Student: How can a binder cover a surface where greasy side chains sit among charges and exposed backbone groups? That is the problem on this Shouchella glyoxalase/fosfomycin resistance/dioxygenase domain-containing protein.

The target is: MTMQIIPVFKVTNLAKSKEFYTKRLGFAANDIAADCVAIQKKDAIFHLMERPGSQNAHCRLFVEDIGEFFTERETSLEEWKTLGKLWLSANGQLILAIKDTDGNTIELIEGNQQQLD

The starting minibinder is: SALRVAREILEELEEQGPDLSEEEVQEKLERAKSAADGIPHPEAVARFKRRWEEARVGPDSRAGRYIGLVAAGLYFLRELRRIEAAQ

This is the structural model for those sequences.
């Protein structure tokens, strides 16, 4: 065991963002400070930190199956369309880019990083 | 040709993706499957049909099912394009 990297996503409303990541994306959440929540899905850990301003943080998360990433039924297809864009990379990897309400992006990529074009 | 017909249907799916209902996606996949019976690439057609079936019955969520259905079409489209490029 060596080092661990935890991306920090800044959000303007921690309670709303916690609900977004837990309810819509199936992350588990653990409050670690008044202005900070740890969210986790399997071995992927992020921190949501309450801060003013707009954000554009961007992370890639490699998964076996994007379809199985979502553990909660979404409430409407319209909401799904605002969550992200779905496409294939040049190397044929399925990608779903999910944007939170603060402009932070998680790209879900099927496969591993060696295949990414 | 059968390949061109299937490709054109799936290009509509690729272009219209987020705007389509699940029912509309399934309709396009069905039309593509019907055209695929005329394509002389049985393994590619079989992979398409397998992915489609897996998407219909596998995921427990509406988002997962929708993603799988669109992906099945996108993977087949990529295969059809690769077949055309190899000719």

Tutor: It must replace water with suitable partners. All structures and outcomes here are predictions, untested by experiment. Each variant is compared with the baseline, the best design so far, and only improvements carry forward.

Student: True or false: D19E+R62T would favor binding.

Tutor: False; predicted binding is unaffected. Thr62 in helix 4 rests on target Leu77, which arginine only grazes, while loop residue Glu19 finds no lasting partner.

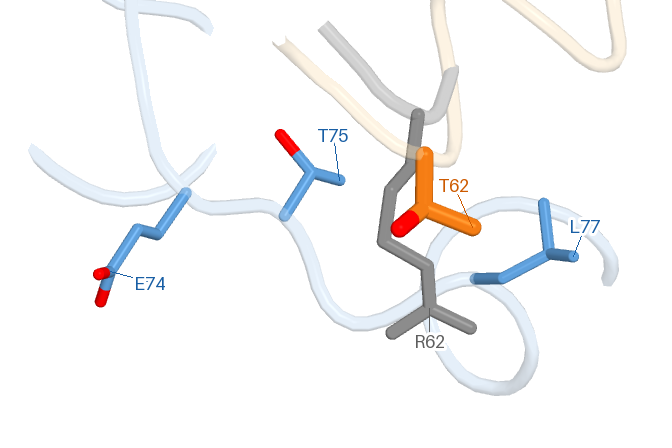
R62T is shown with the old side chain gray, the new orange, and target Glu74, Thr75 and Leu77 blue. Here and below, any dashes link polar atoms that lie close in one sampled model; the discussion ignores those that don't recur across predictions.

Student: Is G64S+Y66L+I67L a weaker or stronger partner?

Tutor: Weaker, in the prediction, with no reliable placement. Baseline Tyr66 and Ile67 together cover target Ile66, Phe70, Leu77, Trp80 and Leu86. Leucines may fit that patch poorly, though Ser64 could also contribute.

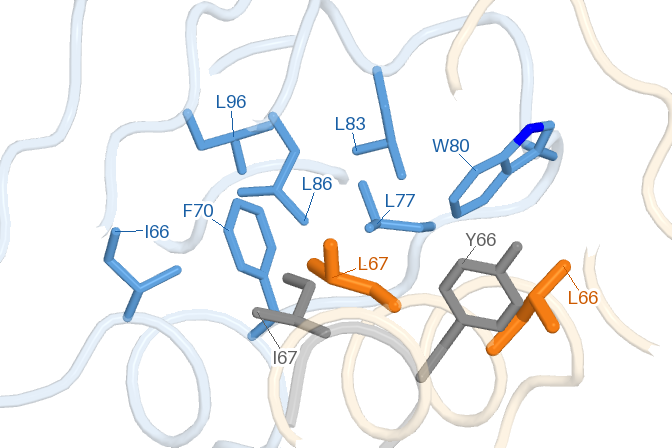
I67L and Y66L are shown with target Phe70, Leu77 and Trp80.

Student: Which binds more tightly, I67W+A71Y+R78Y or the baseline?

Tutor: The baseline, by a large predicted margin. The variant's placement is uncertain. Bigger rings may crowd target Trp80 and Leu94, and Arg78's hydrogen bond to the backbone of target Ala90 is presumably sacrificed.

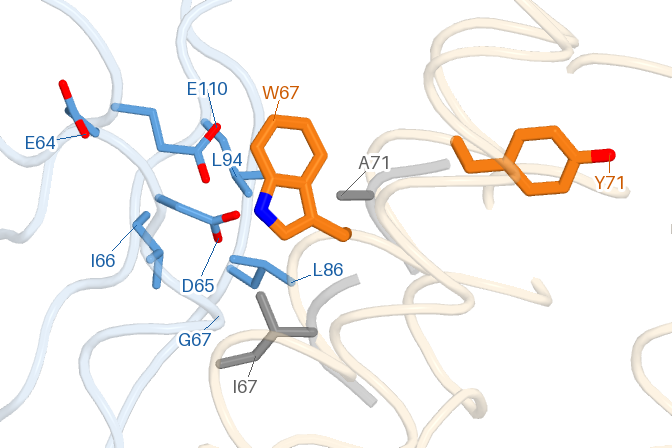
I67W and A71Y are overlaid on the earlier pose, with target Ile66, Leu86 and Leu94.

Student: Is R62L+I67V+Y75F a poorer binder?

Tutor: No, it is predicted to be equivalent. Val67 loses target Phe70 but keeps Ile66, Trp80 and Leu86. Phe75 meets target Leu88 as tyrosine does, suggesting the hydroxyl is dispensable here.

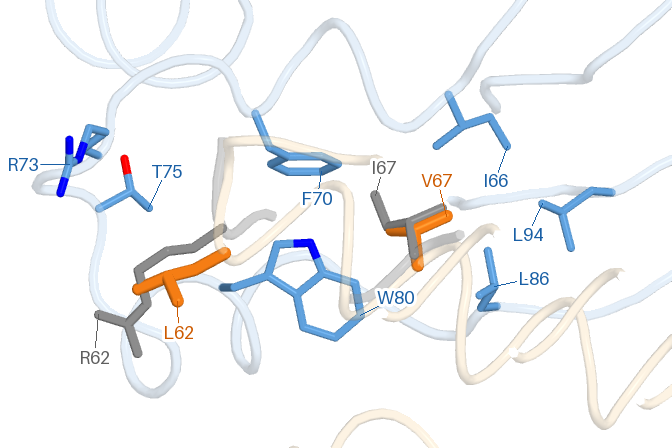
I67V and R62L are shown with target Ile66, Thr75 and Trp80.

Student: True or false: P18Q+A32V+G64A would favor binding.

Tutor: True, as modelled, and it becomes the baseline. Loop residue Pro18 contacts only target Lys81; glutamine also reaches Trp80 and Lys85 and hydrogen-bonds to the Gly84 and Leu86 backbones. That plausibly helps, as may Ala64 settling against target Gly67. Val32 makes no steady contact.

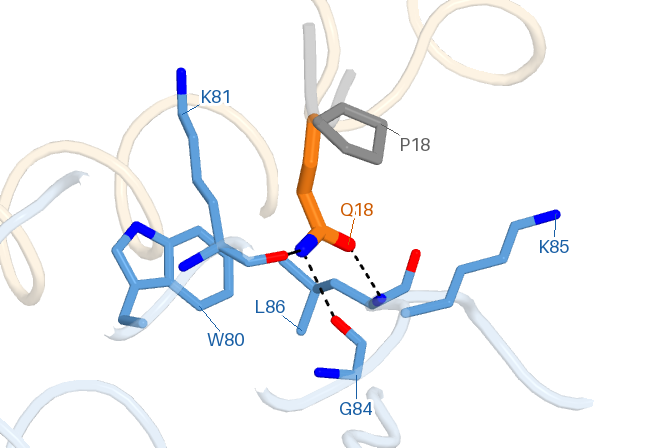
P18Q is shown with target Lys81, Gly84, Lys85 and Leu86.

Student: Is S21G+L74F a weaker or stronger partner?

Tutor: Neither, by prediction. Phe74 adds target Trp87 to leucine's contact with Leu88, without evident benefit, and binder position 21 still only brushes target Lys81.

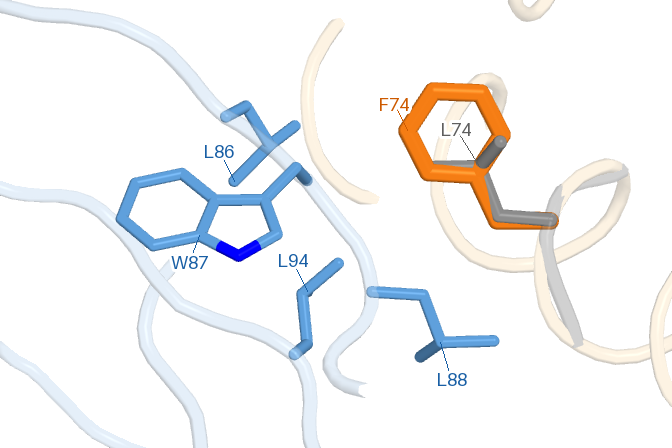
L74F is shown with target Trp87 and Leu88.

Student: Which binds more tightly, E14N+G17T or the baseline?

Tutor: The variant is predicted to, and both mutations stay. Two previously idle positions now engage a target strand: Asn14, in helix 1, hydrogen-bonds to its Leu88 backbone, and loop residue Thr17 to its Leu86 backbone. Short polar side chains seem to suit this strand, outweighing contacts lost elsewhere.

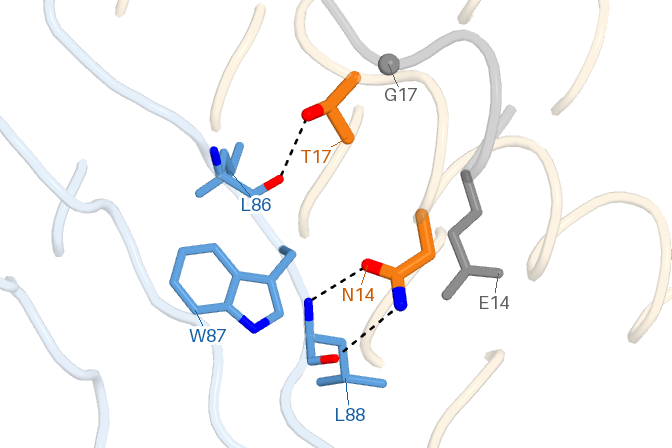
E14N and G17T are shown with target Leu86, Trp87 and Leu88.

Student: Is Q18L+A63N+L74I a poorer binder?

Tutor: Yes, far poorer as computed, without a dependable pose. Leucine cannot make Gln18's side-chain hydrogen bonds to target Lys81 and Gly84. The other mutations might disturb packing against target Trp80 and Trp87, so blame is unresolved.

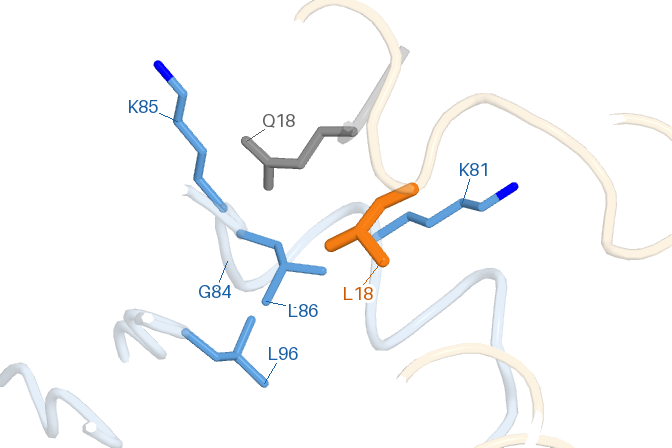
Q18L is shown with target Lys81, Gly84 and Lys85.

Student: True or false: S61K+R62H+I67W would favor binding.

Tutor: False; it is predicted to disfavor binding greatly, and no clear arrangement emerges. It removes Ser61, which hydrogen-bonds to target Phe70's backbone. Tryptophan again accompanies a large loss, perhaps being too bulky for Ile67's place.

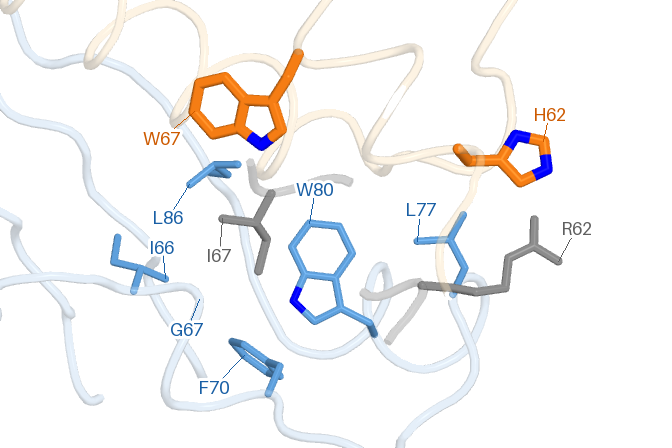
I67W and R62H are overlaid on the earlier pose, with target Phe70, Leu77 and Trp80.

Student: Is N14E+Q18P+A71L a weaker or stronger partner?

Tutor: Much weaker, the prediction suggests. Glu14 still bonds to target Leu88, and Leu71 meets target Leu94 more fully than alanine. However, Gln18's side-chain hydrogen bonds disappear, along with those from Thr17 and Ser61, which probably costs more.

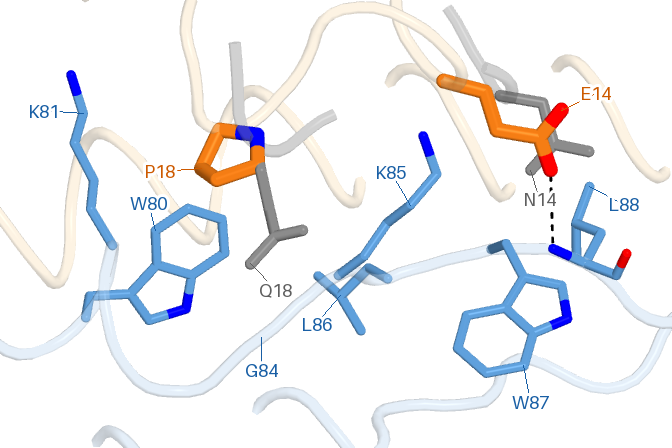
Q18P and N14E are shown with target Lys81, Gly84 and Leu88.

Student: Which binds more tightly, R62M+L77K+R78K or the baseline?

Tutor: The baseline is expected to, by far; the variant cannot be placed reliably. Binder Leu77 lies against target Leu88, where a charge may be unwelcome, and lysine may not reproduce Arg78's bond to target Gly92's backbone.

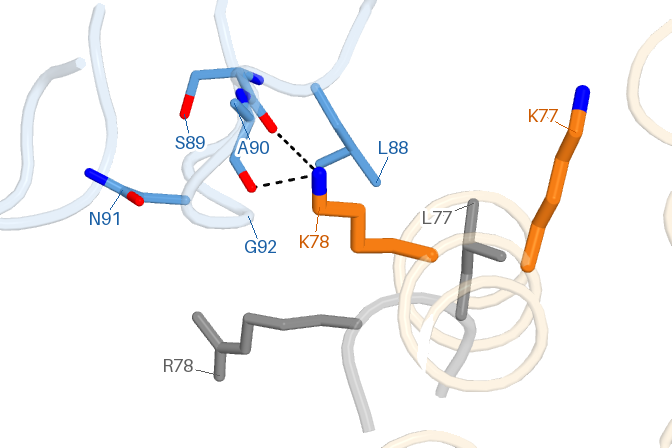
R78K and L77K are shown with target Leu88 and Gly92.

Student: Is N14E+Q18P+A63L a poorer binder?

Tutor: Yes, far poorer in the prediction. Leu63 extends alanine's contact with target Trp80 to Phe70 and Leu83, yet the hydrogen bonds from binder positions 17 and 18 vanish again. That implicates the shared pair of reversions without separating them.

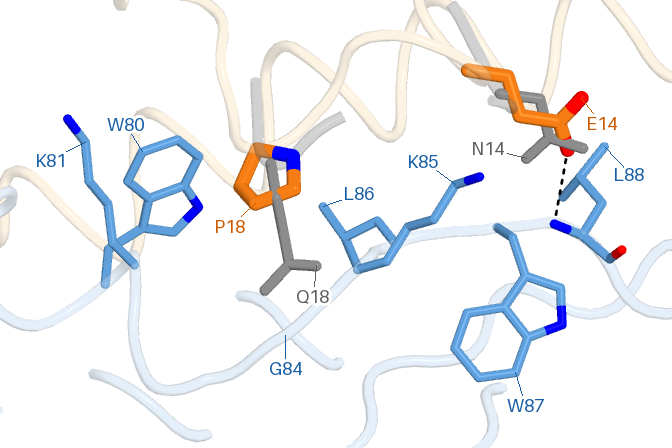
Q18P and N14E are shown with target Trp80, Lys85 and Leu88.

Student: True or false: Y66H+I67F+A71L would favor binding.

Tutor: True, by prediction, making this the baseline. The pose shifts: His66 trades target Leu77 for Lys81, Phe67 trades target Ile66 for Leu77 and Leu86 while keeping Phe70 and Trp80, and Leu71 covers target Leu86 and Leu94. Fuller hydrophobic packing may outweigh the hydrogen bonds lost from Ser61 and Arg78, but no single mutation can take the credit.

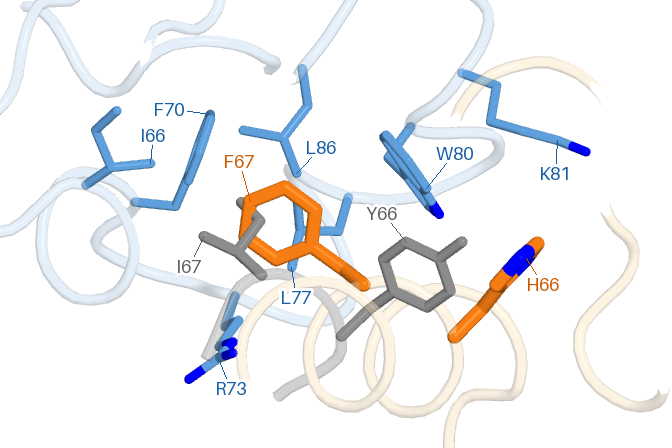
I67F and Y66H are shown with target Phe70, Leu77, Trp80 and Lys81.

Student: Is L20I+L74Y+L77T a weaker or stronger partner?

Tutor: Far weaker as modelled, with no trustworthy pose. Baseline Leu74 nestles among target Leu86, Trp87 and Leu94, where tyrosine might bury an unsatisfied hydroxyl. Thr77 may also cover target Leu88 less well than leucine.

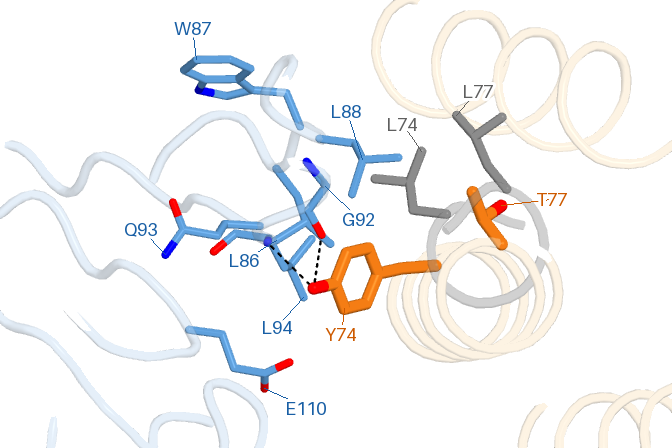
L74Y and L77T are shown with target Leu86, Trp87, Leu88 and Leu94.

Student: Which binds more tightly, Q26R+Y75R+R82A or the baseline?

Tutor: Neither; their predicted binding looks equivalent. Arg75 replaces tyrosine's hydrogen bond to target Glu110 with salt bridges to Asp65 and Glu110. The cost of stripping water from those charges may cancel the gain. Arg26 and Ala82 have no steady target partners.

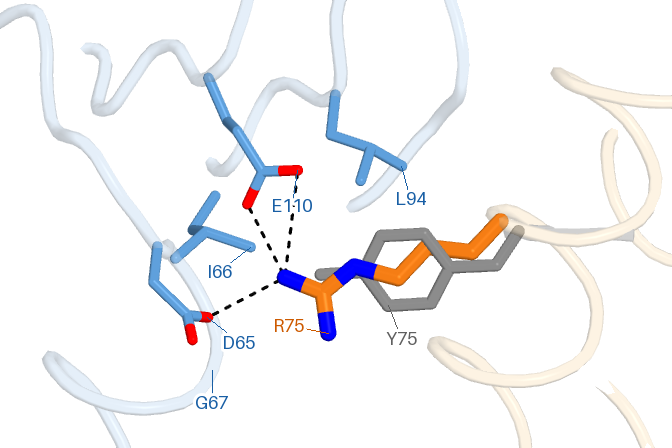
Y75R is shown with target Asp65, Leu94 and Glu110.

Student: Is L20I+L71E+R78H a poorer binder?

Tutor: Yes, predicted binding is much poorer. Glu71 brings negative charge near target Asp65 and Glu110, while His78 lacks arginine's salt bridge to Glu110. Binder positions 70, 71 and 74 all lose target Leu86. Repulsion and lost packing are likely causes, since Ile20 retains the backbone bond to target Lys81.

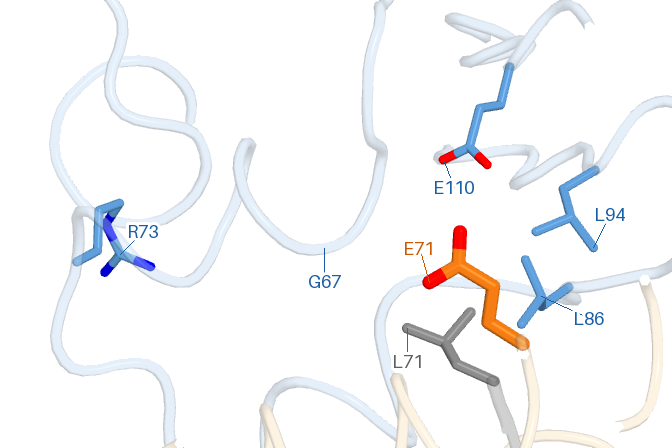
L71E is shown with target Leu86, Leu94 and Glu110.

Student: True or false: E22L+E54R+Y75R would favor binding.

Tutor: False; computed binding is about the same. Arg75 again pairs with target Asp65 and Glu110, while Leu22 and Arg54 stay out of steady contact. Arginine seems an even exchange for Tyr75.

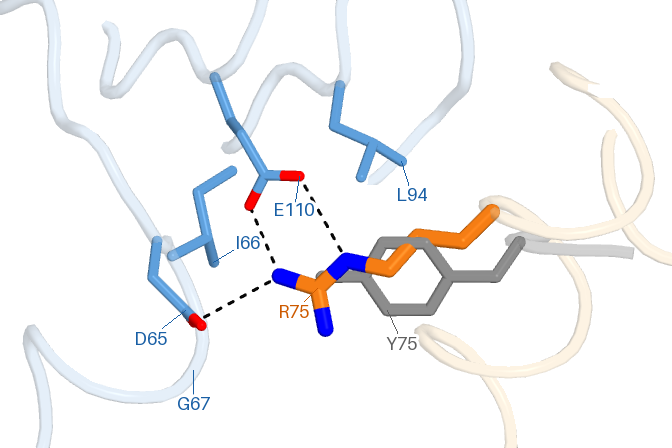
Y75R is shown beside target Asp65 and Glu110.

Student: Which design is best overall?

Tutor: The one carrying E14N+G17T+P18Q+A32V+G64A+Y66H+I67F+A71L. It is predicted to bind far better than the start, with a confidently modelled interface.

Its sequence is: SALRVAREILEELNEQTQDLSEEEVQEKLERVKSAADGIPHPEAVARFKRRWEEARVGPDSRAARHFGLVLAGLYFLRELRRIEAAQ

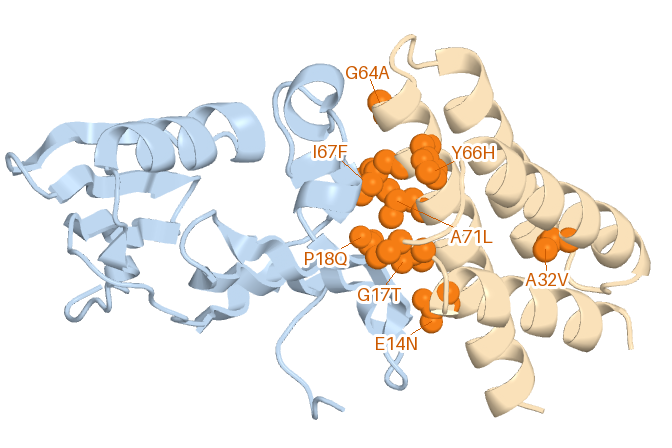
The final complex shows the target pale blue, the binder pale orange, and side chains changed from the start as orange spheres.

Student: What does this target want from a binder?

Tutor: The predictions favor two complementary surfaces. One is polar: binder Asn14, Thr17 and Gln18 hydrogen-bond to the target backbone between Lys81 and Leu88. The other is the hydrophobic face of helix 4, with Phe67 against target Phe70 and Trp80, and aliphatic Val70, Leu71, Leu74 and Leu77 covering target Leu86, Leu88 and Leu94. Alongside, binder His66 meets target Trp80, while Arg78 and either tyrosine or arginine at 75 suit target Glu110.

They disfavor variants with proline or leucine at binder position 18, tryptophan at 67, an acid at 71, tyrosine at 74, or lysine or threonine at 77. Those mutations all come in combinations, so each warning is an inference.